Client: The target is a Bacteroidota dihydroxy-acid dehydratase, possibly just one domain of it, and the binder is a nanobody.

Target: MADIKKGTVIRGLKNANLKPFSSEEVDQHGRLLDASVNSIEGSNNIAAIMVGMAPAMHAYGTRTSTAEKIIQKGGRVLKAPIPGNPNHCLISGLELKDANNLFS

Starting nanobody: EVQLVESGGGVVQPGGSLRLSCVASRIIFGLGTMAWYRQTPGNQRDWLATIRPDDDTLYADSVKGRFTVSRDNAKNTVYLQMNSLRPEDTALYYCRDAFYDYWGQGTLVTVSS

Backbone model:
Amino acid sequence: MADIKKGTVIRGLKNANLKPFSSEEVDQHGRLLDASVNSIEGSNNIAAIMVGMAPAMHAYGTRTSTAEKIIQKGGRVLKAPIPGNPNHCLISGLELKDANNLFS
Amino acid sequence: EVQLVESGGGVVQPGGSLRLSCVASRIIFGLGTMAWYRQTPGNQRDWLATIRPDDDTLYADSVKGRFTVSRDNAKNTVYLQMNSLRPEDTALYYCRDAFYDYWGQGTLVTVSS
């Protein structure tokens, strides 16, 4: 899977606690393992990036960060398009605490 | 909407093997990143194994060499082959779809004499 290196990264909020990421999305070291987001390489166009994000995935709004900030904290944003969501990506390697801070 | 159903759990003796299945229904497209977790009472779900769309696989240290994740895209099914089972592998085993962030209901594995 190819990396996203630059641009806005959008995480949908699925519940009322407004926490972008949960402790059930991590590997054995407490780092995110393939947590779903939307992004387009080099883009900051929020409307374009959100195309195909399922309504249930952002029922309580969205939070944003950037690929640059994620990479600076040791994470990766991996292109993982699915039918119906060409802008689907996965975050891996980012500590849960950093993920929730960067998407605050 | 996507629905995940795990099966293949049961009771097995230490040293034995089981193969778990996770069938995804109402998938119009292929499977995305799929993962297996397990949970004991009072604890959070522990990650075990992941298989990505390009067939890249990842394993937790506790199961590496004993468990193998695989998939059959034609059947929208993910498998967890569990070998050399130990009493500490007793748990409720869950399948997760990372693309849609869906979980199955779980299938119980008991490793006991």
């Amino acid at each position: 899977m190819a990396d996203i290196k630059k641009g806005t990264v959008i995480r949908g909020l699925k519940n009322a606690n407004l926490k972008p990421f949960s402790s059930e999305e991590v590997d054995q070291h407490g780092r995110l393992l393939d947590a779903s987001v939307n992004s387009i390489e080099g883009s900051n166009n929020i409307a374009a990036i959100m195309v195909g994000m399922a309504p249930a995935m952002h029922a309580y709004g969205t939070r944003t960060s950037t690929a640059e900030k994620i990479i600076q904290k040791g994470g990766r944003v991996l292109k993982a398009p699915i039918p119906g969501n060409p802008n689907h990506c996965l975050i891996s390697g980012l500590e849960l605490k950093d993920a929730n801070n960067l998407f605050s | 909407e996507v629905q995940l159903v795990e099966s293949g759990g049961g009771v097995v003796q230490p040293g034995g093997s089981l193969r778990l299945s996770c069938v995804a229904s109402r998938i119009i497209f292929g499977l995305g990143t799929m993962a297996w977790y397990r949970q004991t009472p009072g604890n959070q779900r522990d990650w075990l194994a992941t298989i990505r769309p390009d067939d890249d696989t990842l394993y937790a240290d506790s199961v590496k060499g004993r468990f193998t994740v695989s998939r059959d895209n034609a059947k929208n099914t993910v498998y967890l082959q569990m070998n050399s089972l130990r009493p500490e592998d007793t748990a409720l085993y869950y399948c997760r779809d990372a693309f849609y962030d869906y979980w199955g209901q779980g299938t119980l594995v008991t490793v006991s004499s």

Where is the site?

Consultant: It spans the target's acidic E24 and E25, the strand from L33 to S36, and a hydrophobic patch around I82. Nanobody numbering is sequential, not an antibody scheme. Every structure and binding effect here is computed, and none of these binders has been made or assayed.

Client: What does the first trial, R52I in CDR2, do?

Consultant: It is expected to reduce affinity sharply. Arginine forms a salt bridge with target D34 and rests against M1. Isoleucine cannot supply that bridge, which may be why no reliable pose emerges.

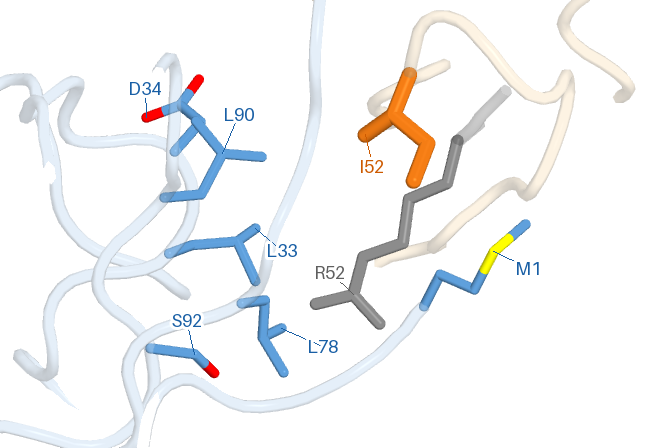
R52I near target M1, L33 and D34, with the old side chain gray, the new one orange and target residues blue. These views use one predicted model apiece and draw its polar contacts as dashes; the description keeps to bonds found in a majority of the models.

Client: And F29I, in CDR1?

Consultant: The predicted effect is strongly negative. The contact with target P83 passes to binder L31, while binder F99 loses its backbone hydrogen bond to target S36 and some packing. That wider rearrangement may matter more than losing the ring.

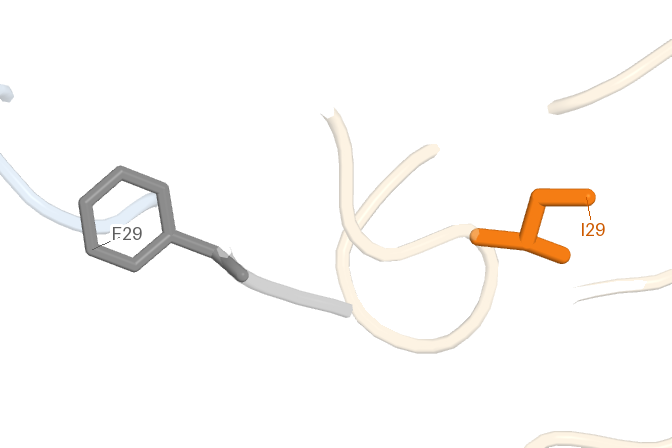
F29I, with the old binder laid onto the new pose and no target residue near enough to draw.

Client: What about R52K?

Consultant: It scores far below the parent sequence, with no dependable pose. Lysine keeps the charge, so target D34 seems to need arginine's reach or its broad, hydrogen-bonding guanidinium group.

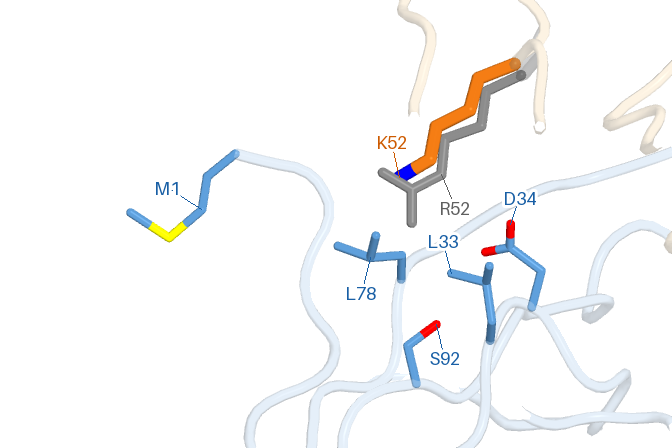
R52K near target M1, L33 and D34.

Client: How does L58V in CDR2 fare?

Consultant: It is expected to reduce affinity. Leucine only grazes target L33, and the shorter valine holds no steady contact, so even this light hydrophobic touch may help.

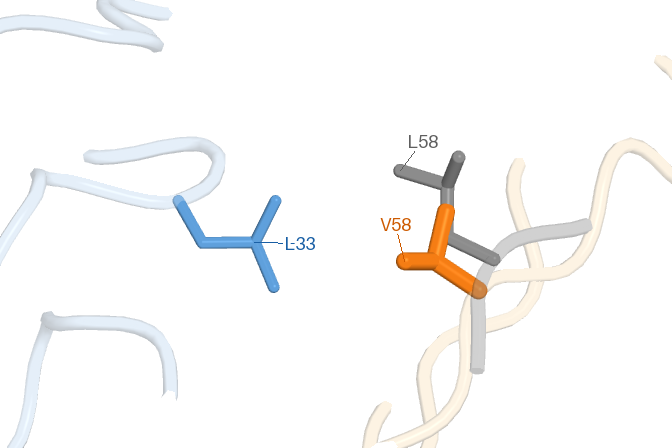
L58V near target L33.

Client: And Y100L, in CDR3?

Consultant: The predicted effect is negative. Tyrosine lies against target I82, whereas leucine merely brushes M57. Binder A98 also loses its backbone hydrogen bond to target S36, suggesting that the ring helps position the loop.

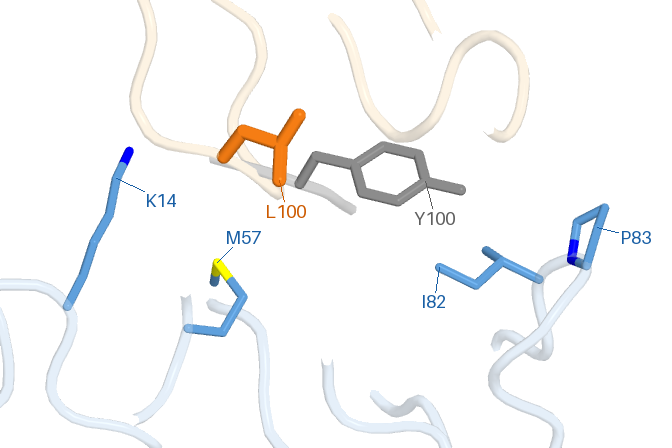
Y100L near target M57, I82 and P83.

Client: What happens with Y100R?

Consultant: It also scores below the parent sequence. Arginine gives up the packing on target I82 and finds no lasting partner, plausibly because its charged tip suits that hydrophobic surface poorly.

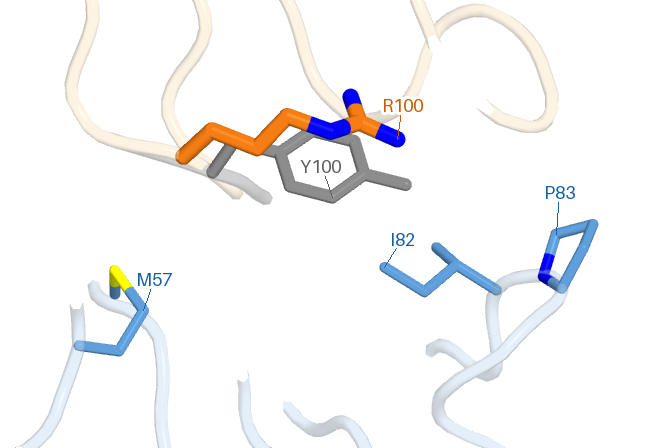
Y100R near target M57, I82 and P83.

Client: What about T33N, in CDR1?

Consultant: Expect it to reduce affinity greatly. Both residues hydrogen-bond to target D34 and pack against it. Binder F29 loses target P83 and binder F99 loses target L90, but these shifts hardly explain so large a drop.

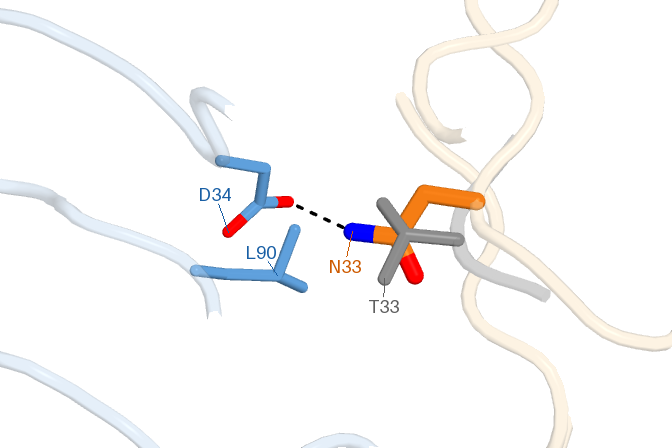
T33N near target D34 and L90.

Client: And A98K, in CDR3?

Consultant: It is expected to enhance affinity and joins the parent sequence. Lysine keeps alanine's packing on target D34 and backbone hydrogen bond to S36, adding a salt bridge to E25 and a hydrogen bond to the L33 backbone. A long, positive side chain appears to suit this acidic area, although binder F99 loses its own bond to target S36.

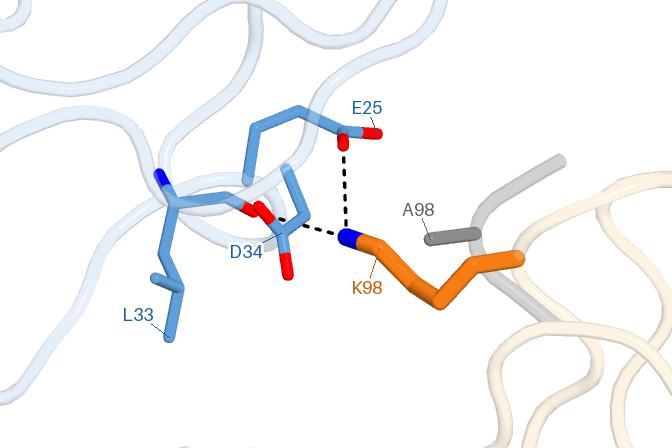
A98K near target E25, L33 and D34.

Client: How does Y100G compare with that new parent sequence?

Consultant: It scores below it. Tyrosine now only skims target M57, as does glycine, so contacts give no explanation. Glycine may make CDR3 too flexible.

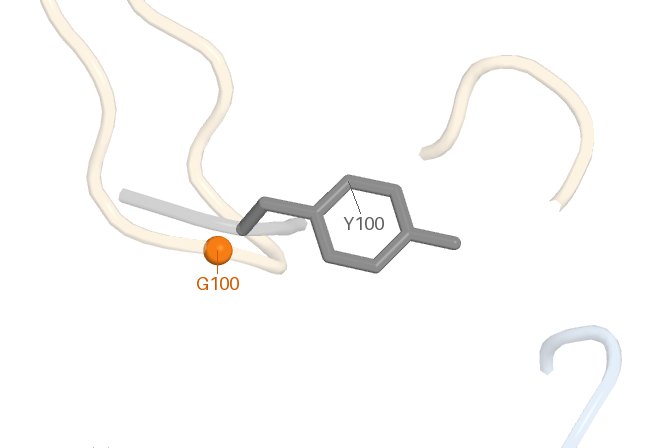
Y100G, with no target residue near enough to draw.

Client: What does T50K in CDR2 do?

Consultant: Its predicted effect is strongly negative. Threonine scarcely meets target L33 and D34, while lysine packs on both and forms a salt bridge with D34. However, binder L58 loses its packing on L33, and binder K98 its packing on D34. The newcomer probably crowds an already occupied spot.

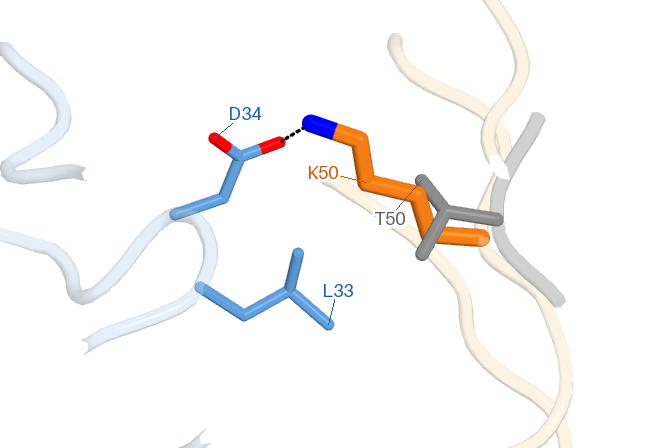
T50K near target L33 and D34.

Client: And Y59H, also in CDR2?

Consultant: The predicted effect is about neutral, so the parent sequence stays. Either ring makes only glancing contact with target Q28.

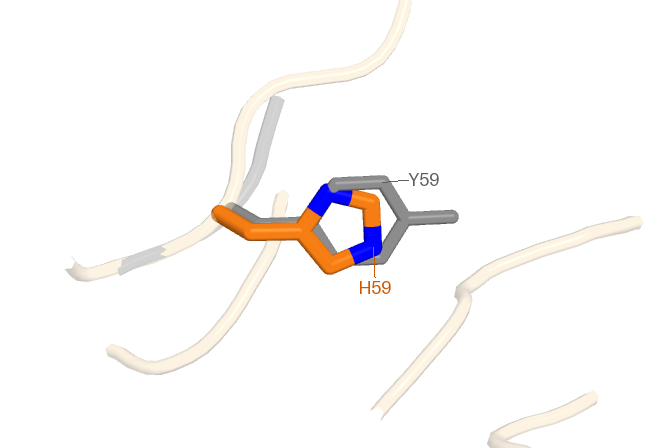
Y59H, with no target residue near enough to draw.

Client: What about F29S?

Consultant: It scores level with the parent sequence and is not kept. Serine still sits against target P83, so a large ring seems unnecessary here.

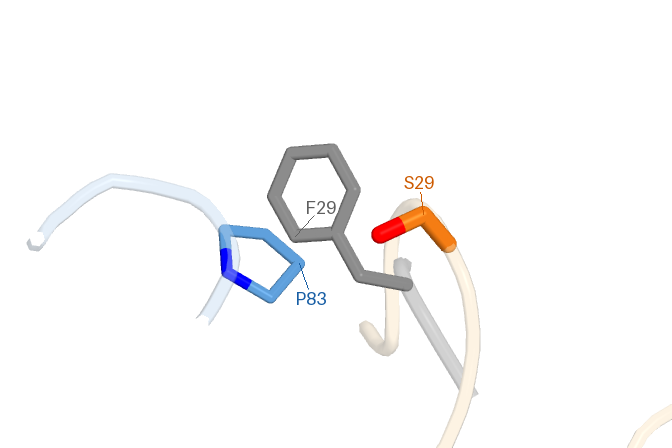
F29S near target P83.

Client: How does D101E in CDR3 fare?

Consultant: The predicted effect is positive, and the mutation is carried forward. Aspartate forms a salt bridge with target K14. Glutamate, one carbon longer, pairs with R11 instead, still packs on K14, and adds packing on M57 and hydrogen bonds to K14 and S36 that involve backbone atoms. Binder F99 also regains its bond to target S36. The extra reach seems to pay, although target E25 remains close with the same charge.

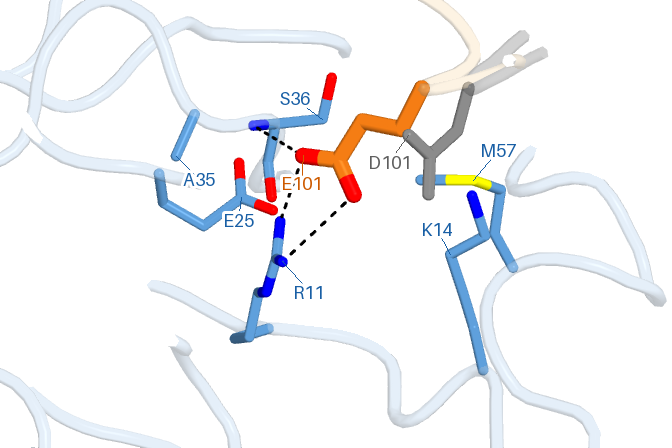
D101E near target R11, K14, E25, S36 and M57.

Client: And F29S on this updated parent sequence?

Consultant: It is expected to leave affinity about unchanged and is not adopted. This time serine loses target P83, so that contact looks dispensable and is unlikely to explain the F29I result alone.

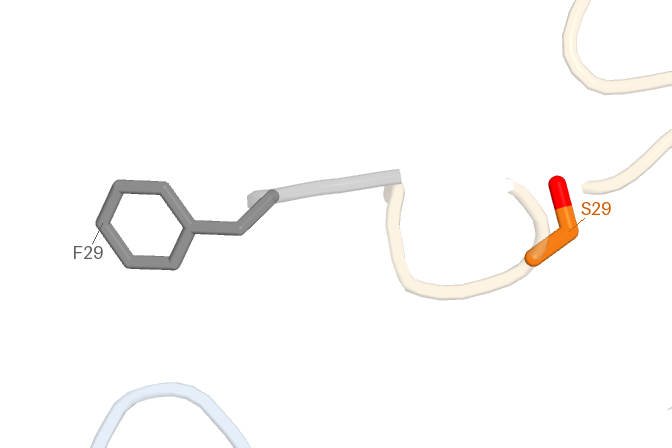
F29S, with the old binder laid onto the new pose and no target residue near enough to draw.

Client: What does F99N in CDR3 do?

Consultant: It scores above the parent sequence and is kept. Asparagine retains the backbone hydrogen bond to target S36 and the packing on I82 and H88, but gives up A80 and L90. The contacts do not explain the gain, though a smaller, polar residue may fit more easily.

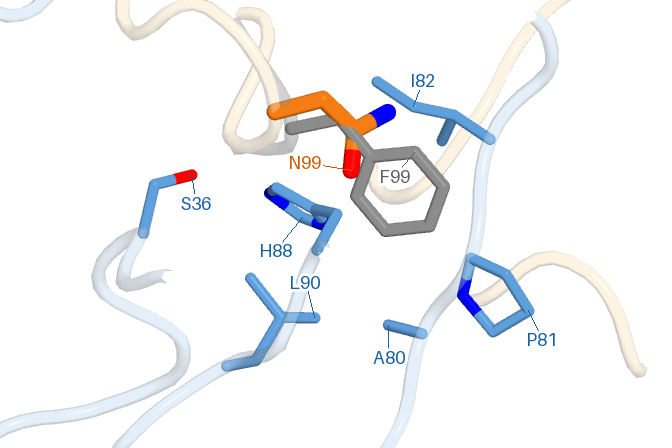
F99N near target S36, A80, I82, H88 and L90.

Client: And K98L?

Consultant: That mutation is expected to reduce affinity severely, and no trustworthy pose results. Leucine cannot make lysine's salt bridge to target E25 or its hydrogen bond to the L33 backbone. Alanine lacks both yet is tolerated in the starting design, so branched hydrophobic bulk in this polar spot may also be to blame.

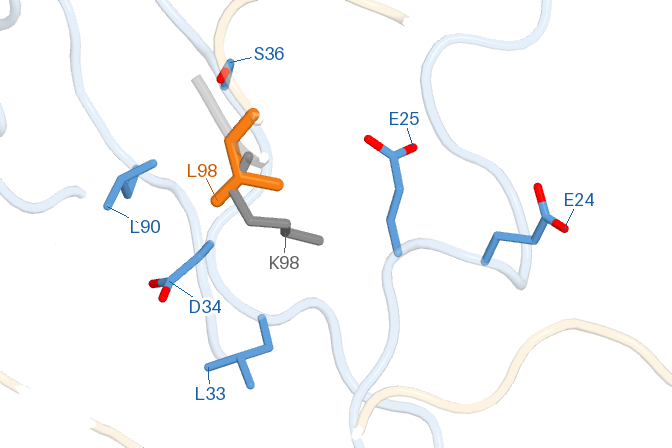
K98L near target E25, L33, D34 and S36.

Client: Which design is best overall?

Consultant: The one carrying A98K, D101E and F99N, all in CDR3. It scores far above the start, with a confidently predicted interface.

Final nanobody: EVQLVESGGGVVQPGGSLRLSCVASRIIFGLGTMAWYRQTPGNQRDWLATIRPDDDTLYADSVKGRFTVSRDNAKNTVYLQMNSLRPEDTALYYCRDKNYEYWGQGTLVTVSS

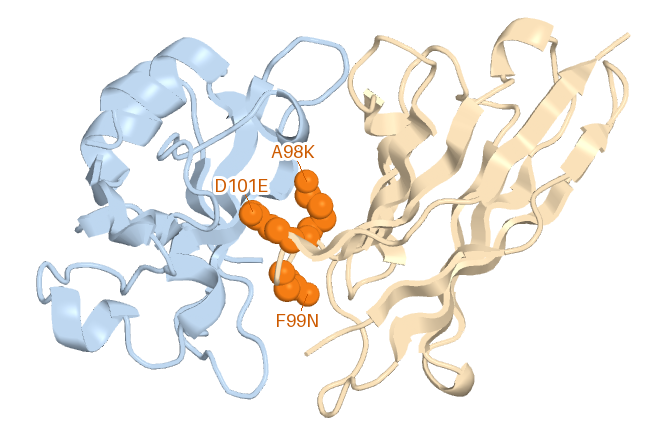
The final complex, with the target pale blue, the binder pale orange and the side chains that differ from the start as orange spheres.

Client: So what does this target want from a binder?

Consultant: The predictions favor charged side chains with the right reach: arginine at binder position 52 for target D34, lysine at 98 for E25, and glutamate at 101 for R11. They prefer threonine at 33, leucine at 58 against target L33, tyrosine at 100 beside I82, and asparagine over phenylalanine at 99. Backbone hydrogen bonds from binder positions 98 and 99 tie CDR3 to target S36.

Binder R96 and framework residues Y37, Q44, R45, W47, D61 and W103 also meet the target, mainly from S23 to Q28, though no trial changes them. Position 59 tolerates histidine, and 29 accepts serine but fares badly with isoleucine. The predictions argue against replacing R52 even with lysine, crowding target D34 with a lysine at 50, or putting leucine at 98.